# Reshaping a nanobody against a crystallin-like surface

The surface this nanobody covered was a stretch of beta strands and neighbouring loops, where serines and alanines lay among aromatic rings, leucines and a glutamate. It belonged to our target, a Streptomyces killer toxin-like beta/gamma crystallin domain-containing protein from Streptosporangiales.

The target: MALAAGAVVGVTTTANAAGTSPSTWGCYAQWWDTAFAGKCSKATQAIWPVYLYGDCAFELDLELGSYSLPKGYSGTFASSECTISVNQAYLLFS

The starting nanobody: QVQLQESGGGLVQAGGSLRLSCAASGSIDSDDAMGWYRQAPGKQREFVAISGNGLSQEAGSVKGRFTISRDNAKNTVYLQMNSLEPEDTAVYYCNVFKEGSLYWGQGTQVTVSA

All structures and binding effects were computed rather than measured. Numbering ran sequentially along each chain, without an antibody scheme. Each variant carried mutations in the best binder so far, which I will call the template.

## 1. L102R

We began in CDR3, where L102 rested against target S79, S80 and E81. With L102R, the binder was predicted to bind far less avidly. No reliable complex emerged. Although a glutamate lay nearby, leucine's compact packing probably mattered more than a possible salt bridge.

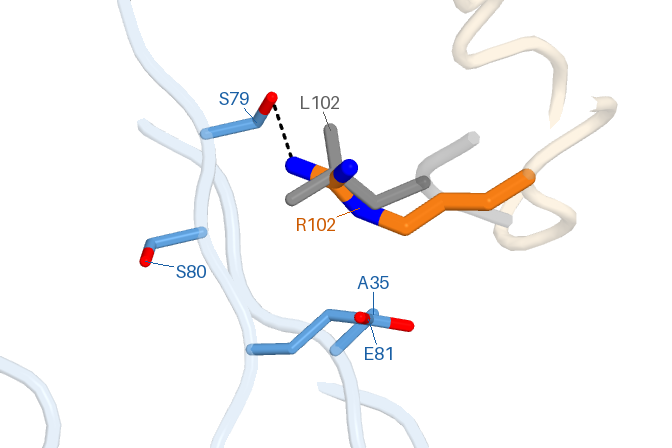
L102R, with the old side chain gray, the new one orange, and target A35, S79, S80 and E81 blue. In every panel, a dashed line is a polar contact in that particular model; only those that persist from model to model count as bonds in the text.

## 2. G100A

G100, also in CDR3, grazed target W32 and A35. The prediction for G100A: probable impairment. The binder's placement became uncertain, perhaps because the loop needed glycine's backbone freedom or lacked room for a methyl group.

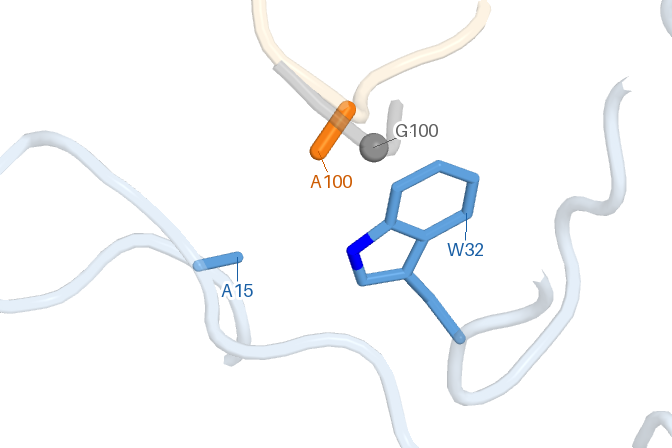
G100A beside target A15 and W32.

## 3. G52V and E99D

G52 in CDR2 brushed target Y73, and E99 in CDR3 brushed target A15. The binder bearing G52V and E99D was predicted to stick better, and became the template.

V52 lightly touched target Y73, T76 and F77, while D99 kept its predecessor's faint contact. Elsewhere, binder F47 gained packing against target L64, and binder A33 loosened from target T76. Valine may have filled a gap, though this variant alone could not separate the mutations.

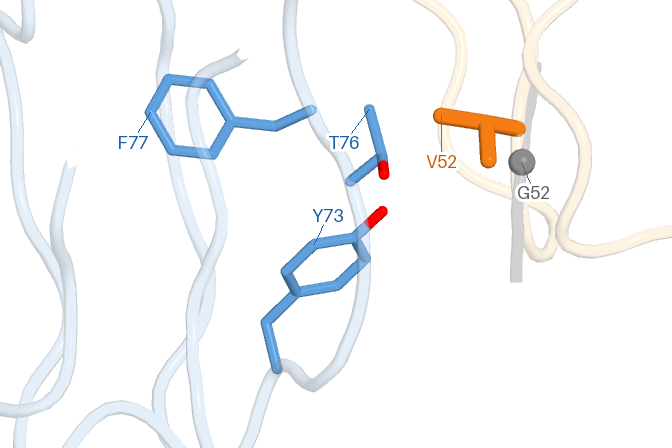
G52V beside target Y73, T76 and F77.

## 4. F97I, D99T and L102K

In CDR3, F97 nestled among target W32, A37, T76 and S79, D99 grazed target A15, and L102 met target S80 and E81. According to the structural model, these mutations together greatly decreased binding. No convincing arrangement remained; losing the ring or adding a charge could each have contributed.

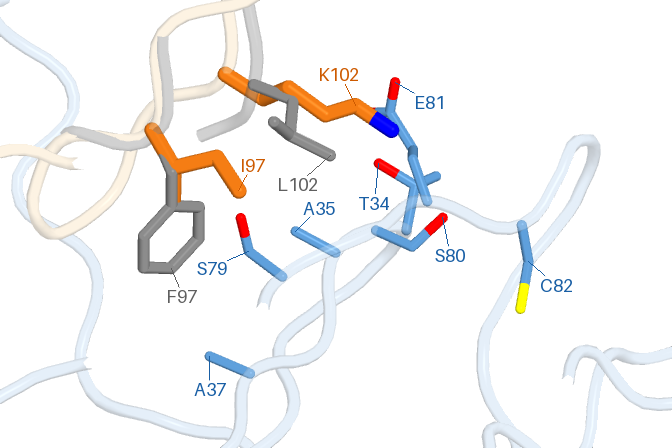
F97I and L102K, laid onto the template's pose, near target A37, S79, S80 and E81.

## 5. I50L, L55F and L102M

In CDR2, I50 lay against target A78 and L55 against target Y73, while L102 met target S80 and E81. With all three mutated, the binder was expected to bind less avidly.

L50 now met target F77, F55 kept target Y73, and M102 spanned target S79 through E81. Packing persisted, so the contacts did not explain the decline.

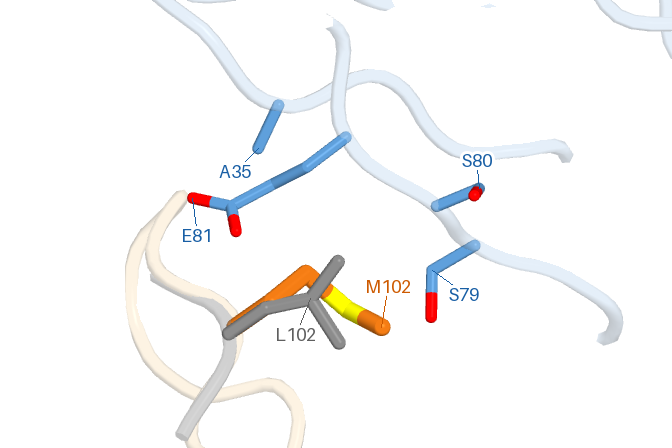
L102M beside target S79, S80 and E81.

## 6. V52N and L55M

V52 skimmed target Y73, T76 and F77, and L55 leaned on that same tyrosine. The forecast for V52N with L55M: probable severe impairment. The model found no dependable pose. A polar amide may have suited this aromatic patch poorly, but methionine's share was unknown.

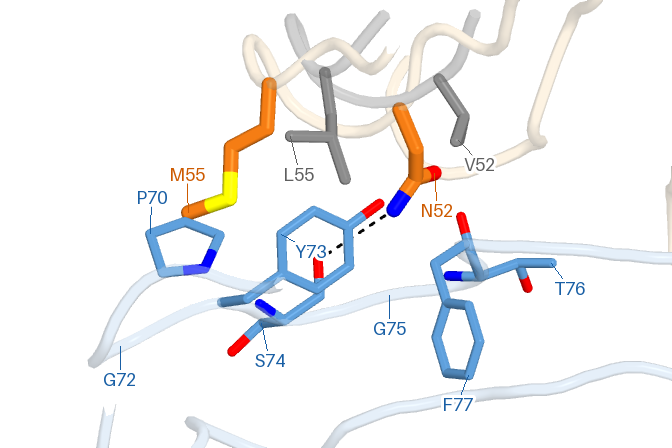
V52N and L55M near target P70, Y73, T76 and F77.

## 7. S101E

S101 in CDR3 had no lasting contact with the target. The binder bearing S101E was predicted to stick about as well as the template, which stayed unchanged. Glutamate found no steady partner either, suggesting that this position faced solvent.

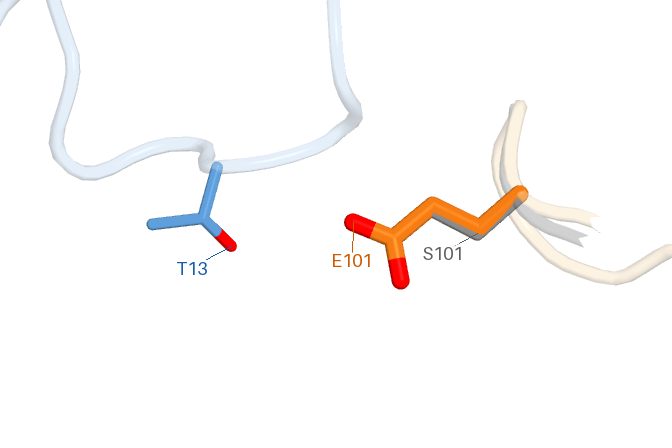
S101E with target T13.

## 8. Q57L and G100A

Q57 in CDR2 lay against target Y67 and S68, hydrogen-bonding to the latter's backbone, while G100 grazed target W32 and A35. In the model, Q57L with G100A sharply decreased binding. The docking became unreliable. Leucine's side chain could not supply that hydrogen bond, and G100A had already been unfavorable alone, so both plausibly contributed.

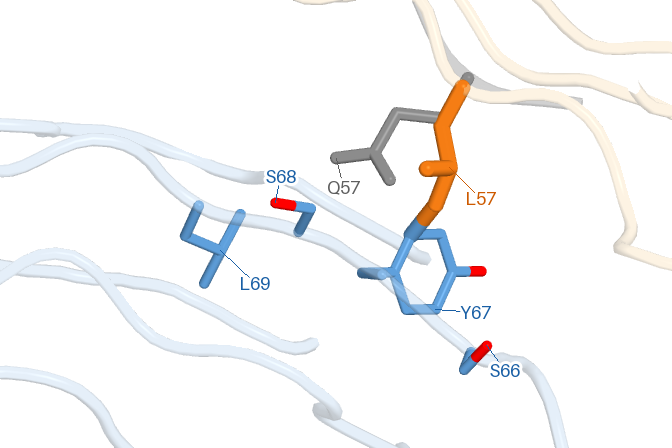
Q57L beside target S66, Y67, S68 and L69.

## 9. A33H, L55F and Q57V

A33 in CDR1 just reached target T76, L55 met target Y73, and Q57 engaged target Y67 and S68. With these three mutations, the binder was expected to bind far less avidly. Its new contacts could not be trusted. Losing glutamine's amide or crowding from the larger rings might have been responsible.

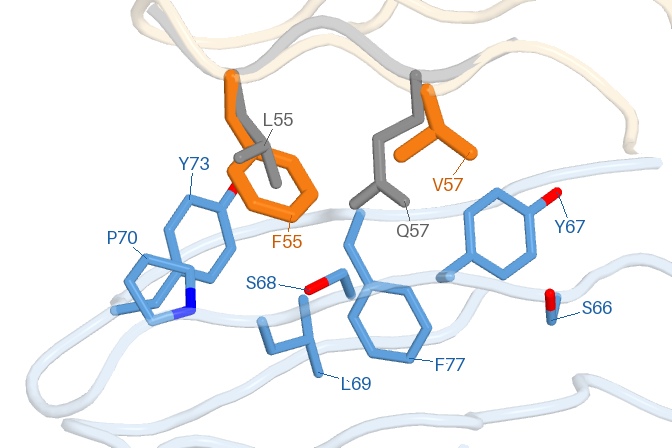
L55F and Q57V, laid onto the template's pose, near target Y67, S68 and Y73.

## 10. F97L

F97 sat among target W32, A37, T76 and S79. The computed verdict on F97L: probable impairment, and a large one. No credible complex formed. Since leucine was also hydrophobic, the site probably needed the reach and flat face of the ring.

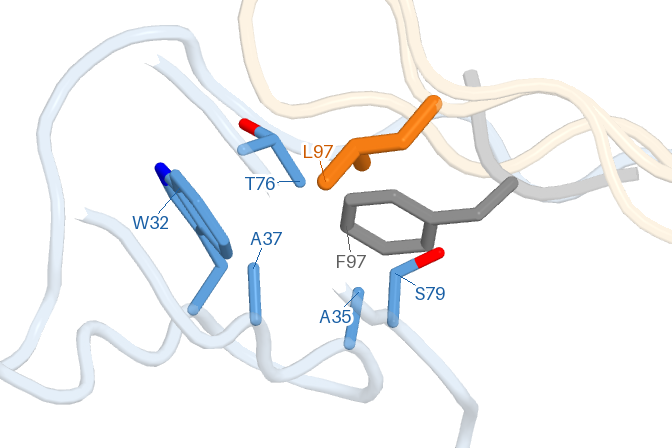
F97L among target W32, A37, T76 and S79.

## 11. A33Q, F97M and G100I

F97 occupied that same site, while A33 brushed target T76 and G100 brushed target W32 and A35. The binder bearing all three mutations was predicted to stick far worse than the template. Its position was unresolved. Enlarging two small residues while removing a ring may have spoiled the fit, with no single culprit identifiable.

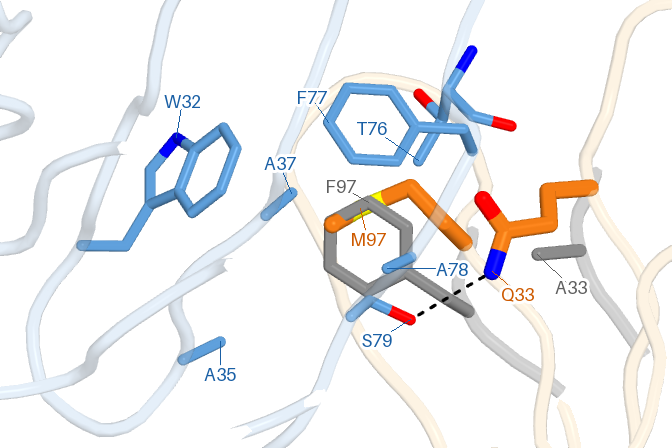
F97M and A33Q near target W32, A37, T76 and S79.

## 12. D99E

D99 only skimmed target A15, and this mutation restored the starting glutamate. According to the model, D99E left binding essentially unaffected, so the template kept aspartate. E99 made the same faint contact. This pointed to G52V as the source of the gain in variant 3.

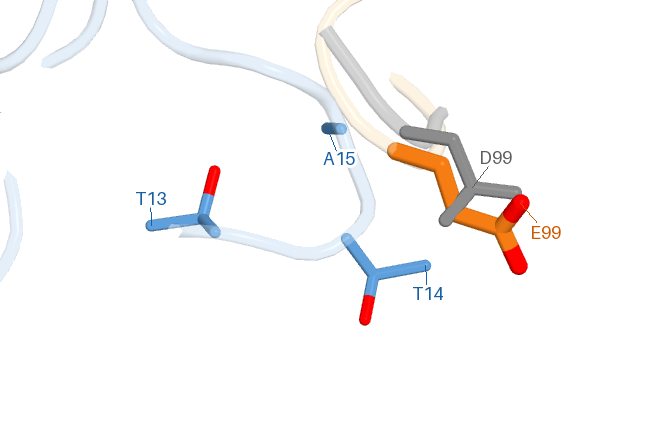
D99E beside target T13, T14 and A15.

## 13. Q57W

Q57 rested on target Y67 and S68, with a hydrogen bond to the serine's backbone. With Q57W, the binder was predicted to bind much less avidly. It had no well-defined placement. A bulky indole probably could not reproduce the slender amide's bonding geometry.

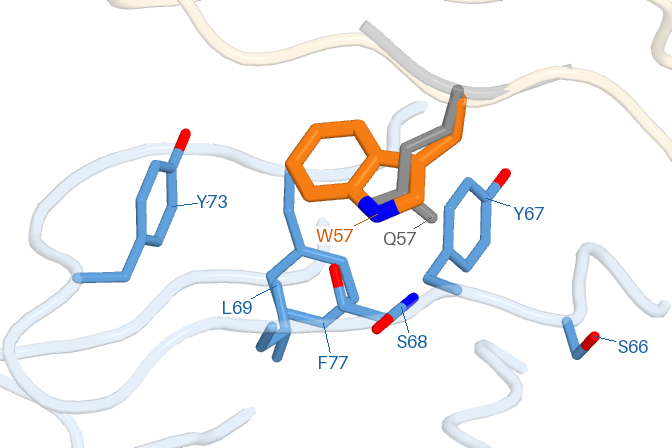
Q57W, laid onto the template's pose, near target S66, Y67 and S68.

## 14. L55I

L55 leaned on target Y73. The prediction for L55I: probable heavy impairment. The model could no longer seat the binder reliably. With size and hydrophobicity nearly unchanged, branching next to the backbone may have distorted the CDR2 turn.

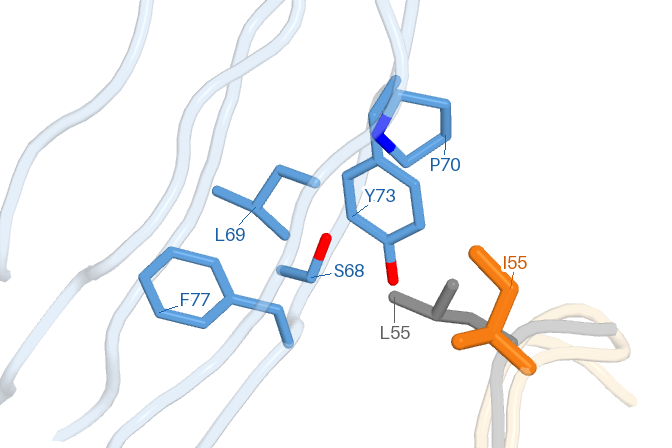
L55I beside target L69, P70, Y73 and F77.

## 15. L102K

L102 lay across target S80 and E81. The binder bearing L102K alone was expected to stick far worse than the template. As with arginine, no trustworthy complex appeared, suggesting that partly burying a positive charge cost more than the target's glutamate could repay.

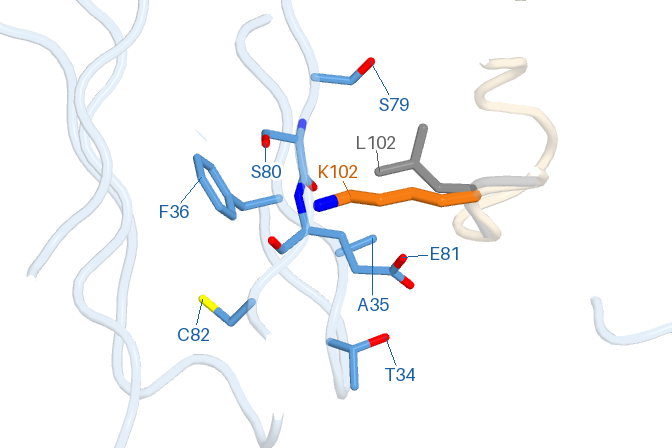
L102K, laid onto the template's pose, near target S79, S80 and E81.

## 16. L55W

L55 had target Y73 as its packing partner. According to the structural model, L55W increased binding, and this variant became the template.

W55 reached target L69, Y73 and F77, so its broad indole probably covered this hydrophobic patch more fully. Binder Q57 gained a hydrogen bond to the backbone of target S66 but lost packing against target S68. Binder A33 settled back onto target T76, while binder F97 lost its packing there.

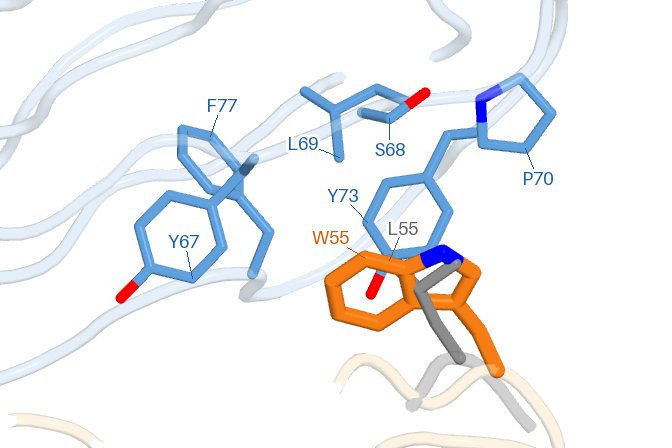
L55W among target L69, P70, Y73 and F77.

## 17. L102D

L102 still rested on target S80 and E81. With L102D, the binder was predicted to bind far less avidly. No clear pose survived. Repulsion from the target's glutamate was plausible, but with both charge signs faring badly, lost nonpolar packing seemed the simpler explanation.

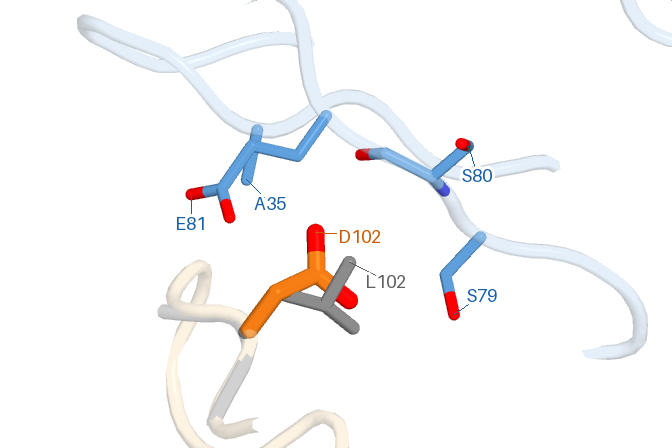
L102D, laid onto the template's pose, near target S79, S80 and E81.

## 18. D29S, G54S and S101K

D29 in CDR1, G54 in CDR2 and S101 in CDR3 all lacked steady target contacts. The forecast for mutating them together: probable improvement, making this the template.

The new residues also lacked steady partners, so contacts did not explain the gain. A more positive net charge or altered loop preferences might have helped, but no mutation could be credited individually.

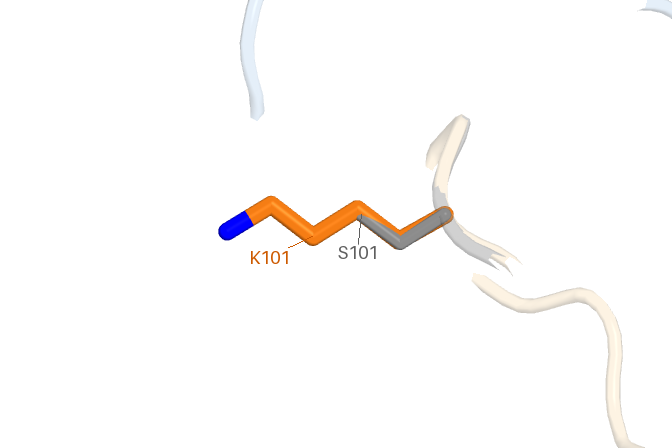
S101K, with no target residue close enough to be drawn.

## What the predictions favored

Variant 18 was the overall best, carrying D29S, G52V, G54S, L55W, E99D and S101K. It had a confidently modelled interface and was predicted to bind far better than the start.

Its sequence: QVQLQESGGGLVQAGGSLRLSCAASGSISSDDAMGWYRQAPGKQREFVAISVNSWSQEAGSVKGRFTISRDNAKNTVYLQMNSLEPEDTAVYYCNVFKDGKLYWGQGTQVTVSA

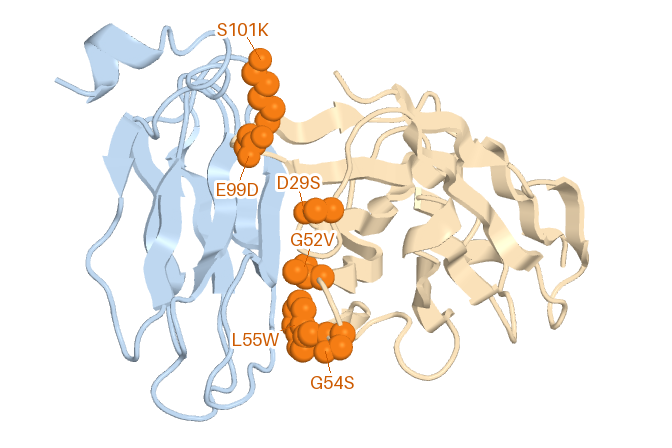
The final complex, with the target pale blue, the binder pale orange, and side chains that differ from the start as orange spheres.

So what did this target want? Part of the interface came from unchanged residues whose alternatives were never tested singly. In the binder's framework, Y37 met target L64 and hydrogen-bonded to the backbone of target S79, F47 lay against target Y67, and W104 hydrogen-bonded to target E81. Binder A33 and I50 covered target T76 and F77, respectively.

In CDR2, the predictions favored valine at 52 and a broad tryptophan at 55, which finally covered target L69, P70, Y73 and F77 and hydrogen-bonded to the backbone of target S68. They also favored glutamine at 57, bonding to the target backbone at S66 and S68. In CDR3, they preferred phenylalanine's ring at 97 against target W32, A37 and S79, glycine at 100, and nonpolar leucine at 102 along target S79 through E81.

Binder positions 99 and 101 allowed some latitude. The choices to avoid, by these predictions, were isoleucine at 55, tryptophan at 57, leucine in place of the ring at 97, even alanine at 100, and a charge of either sign at 102.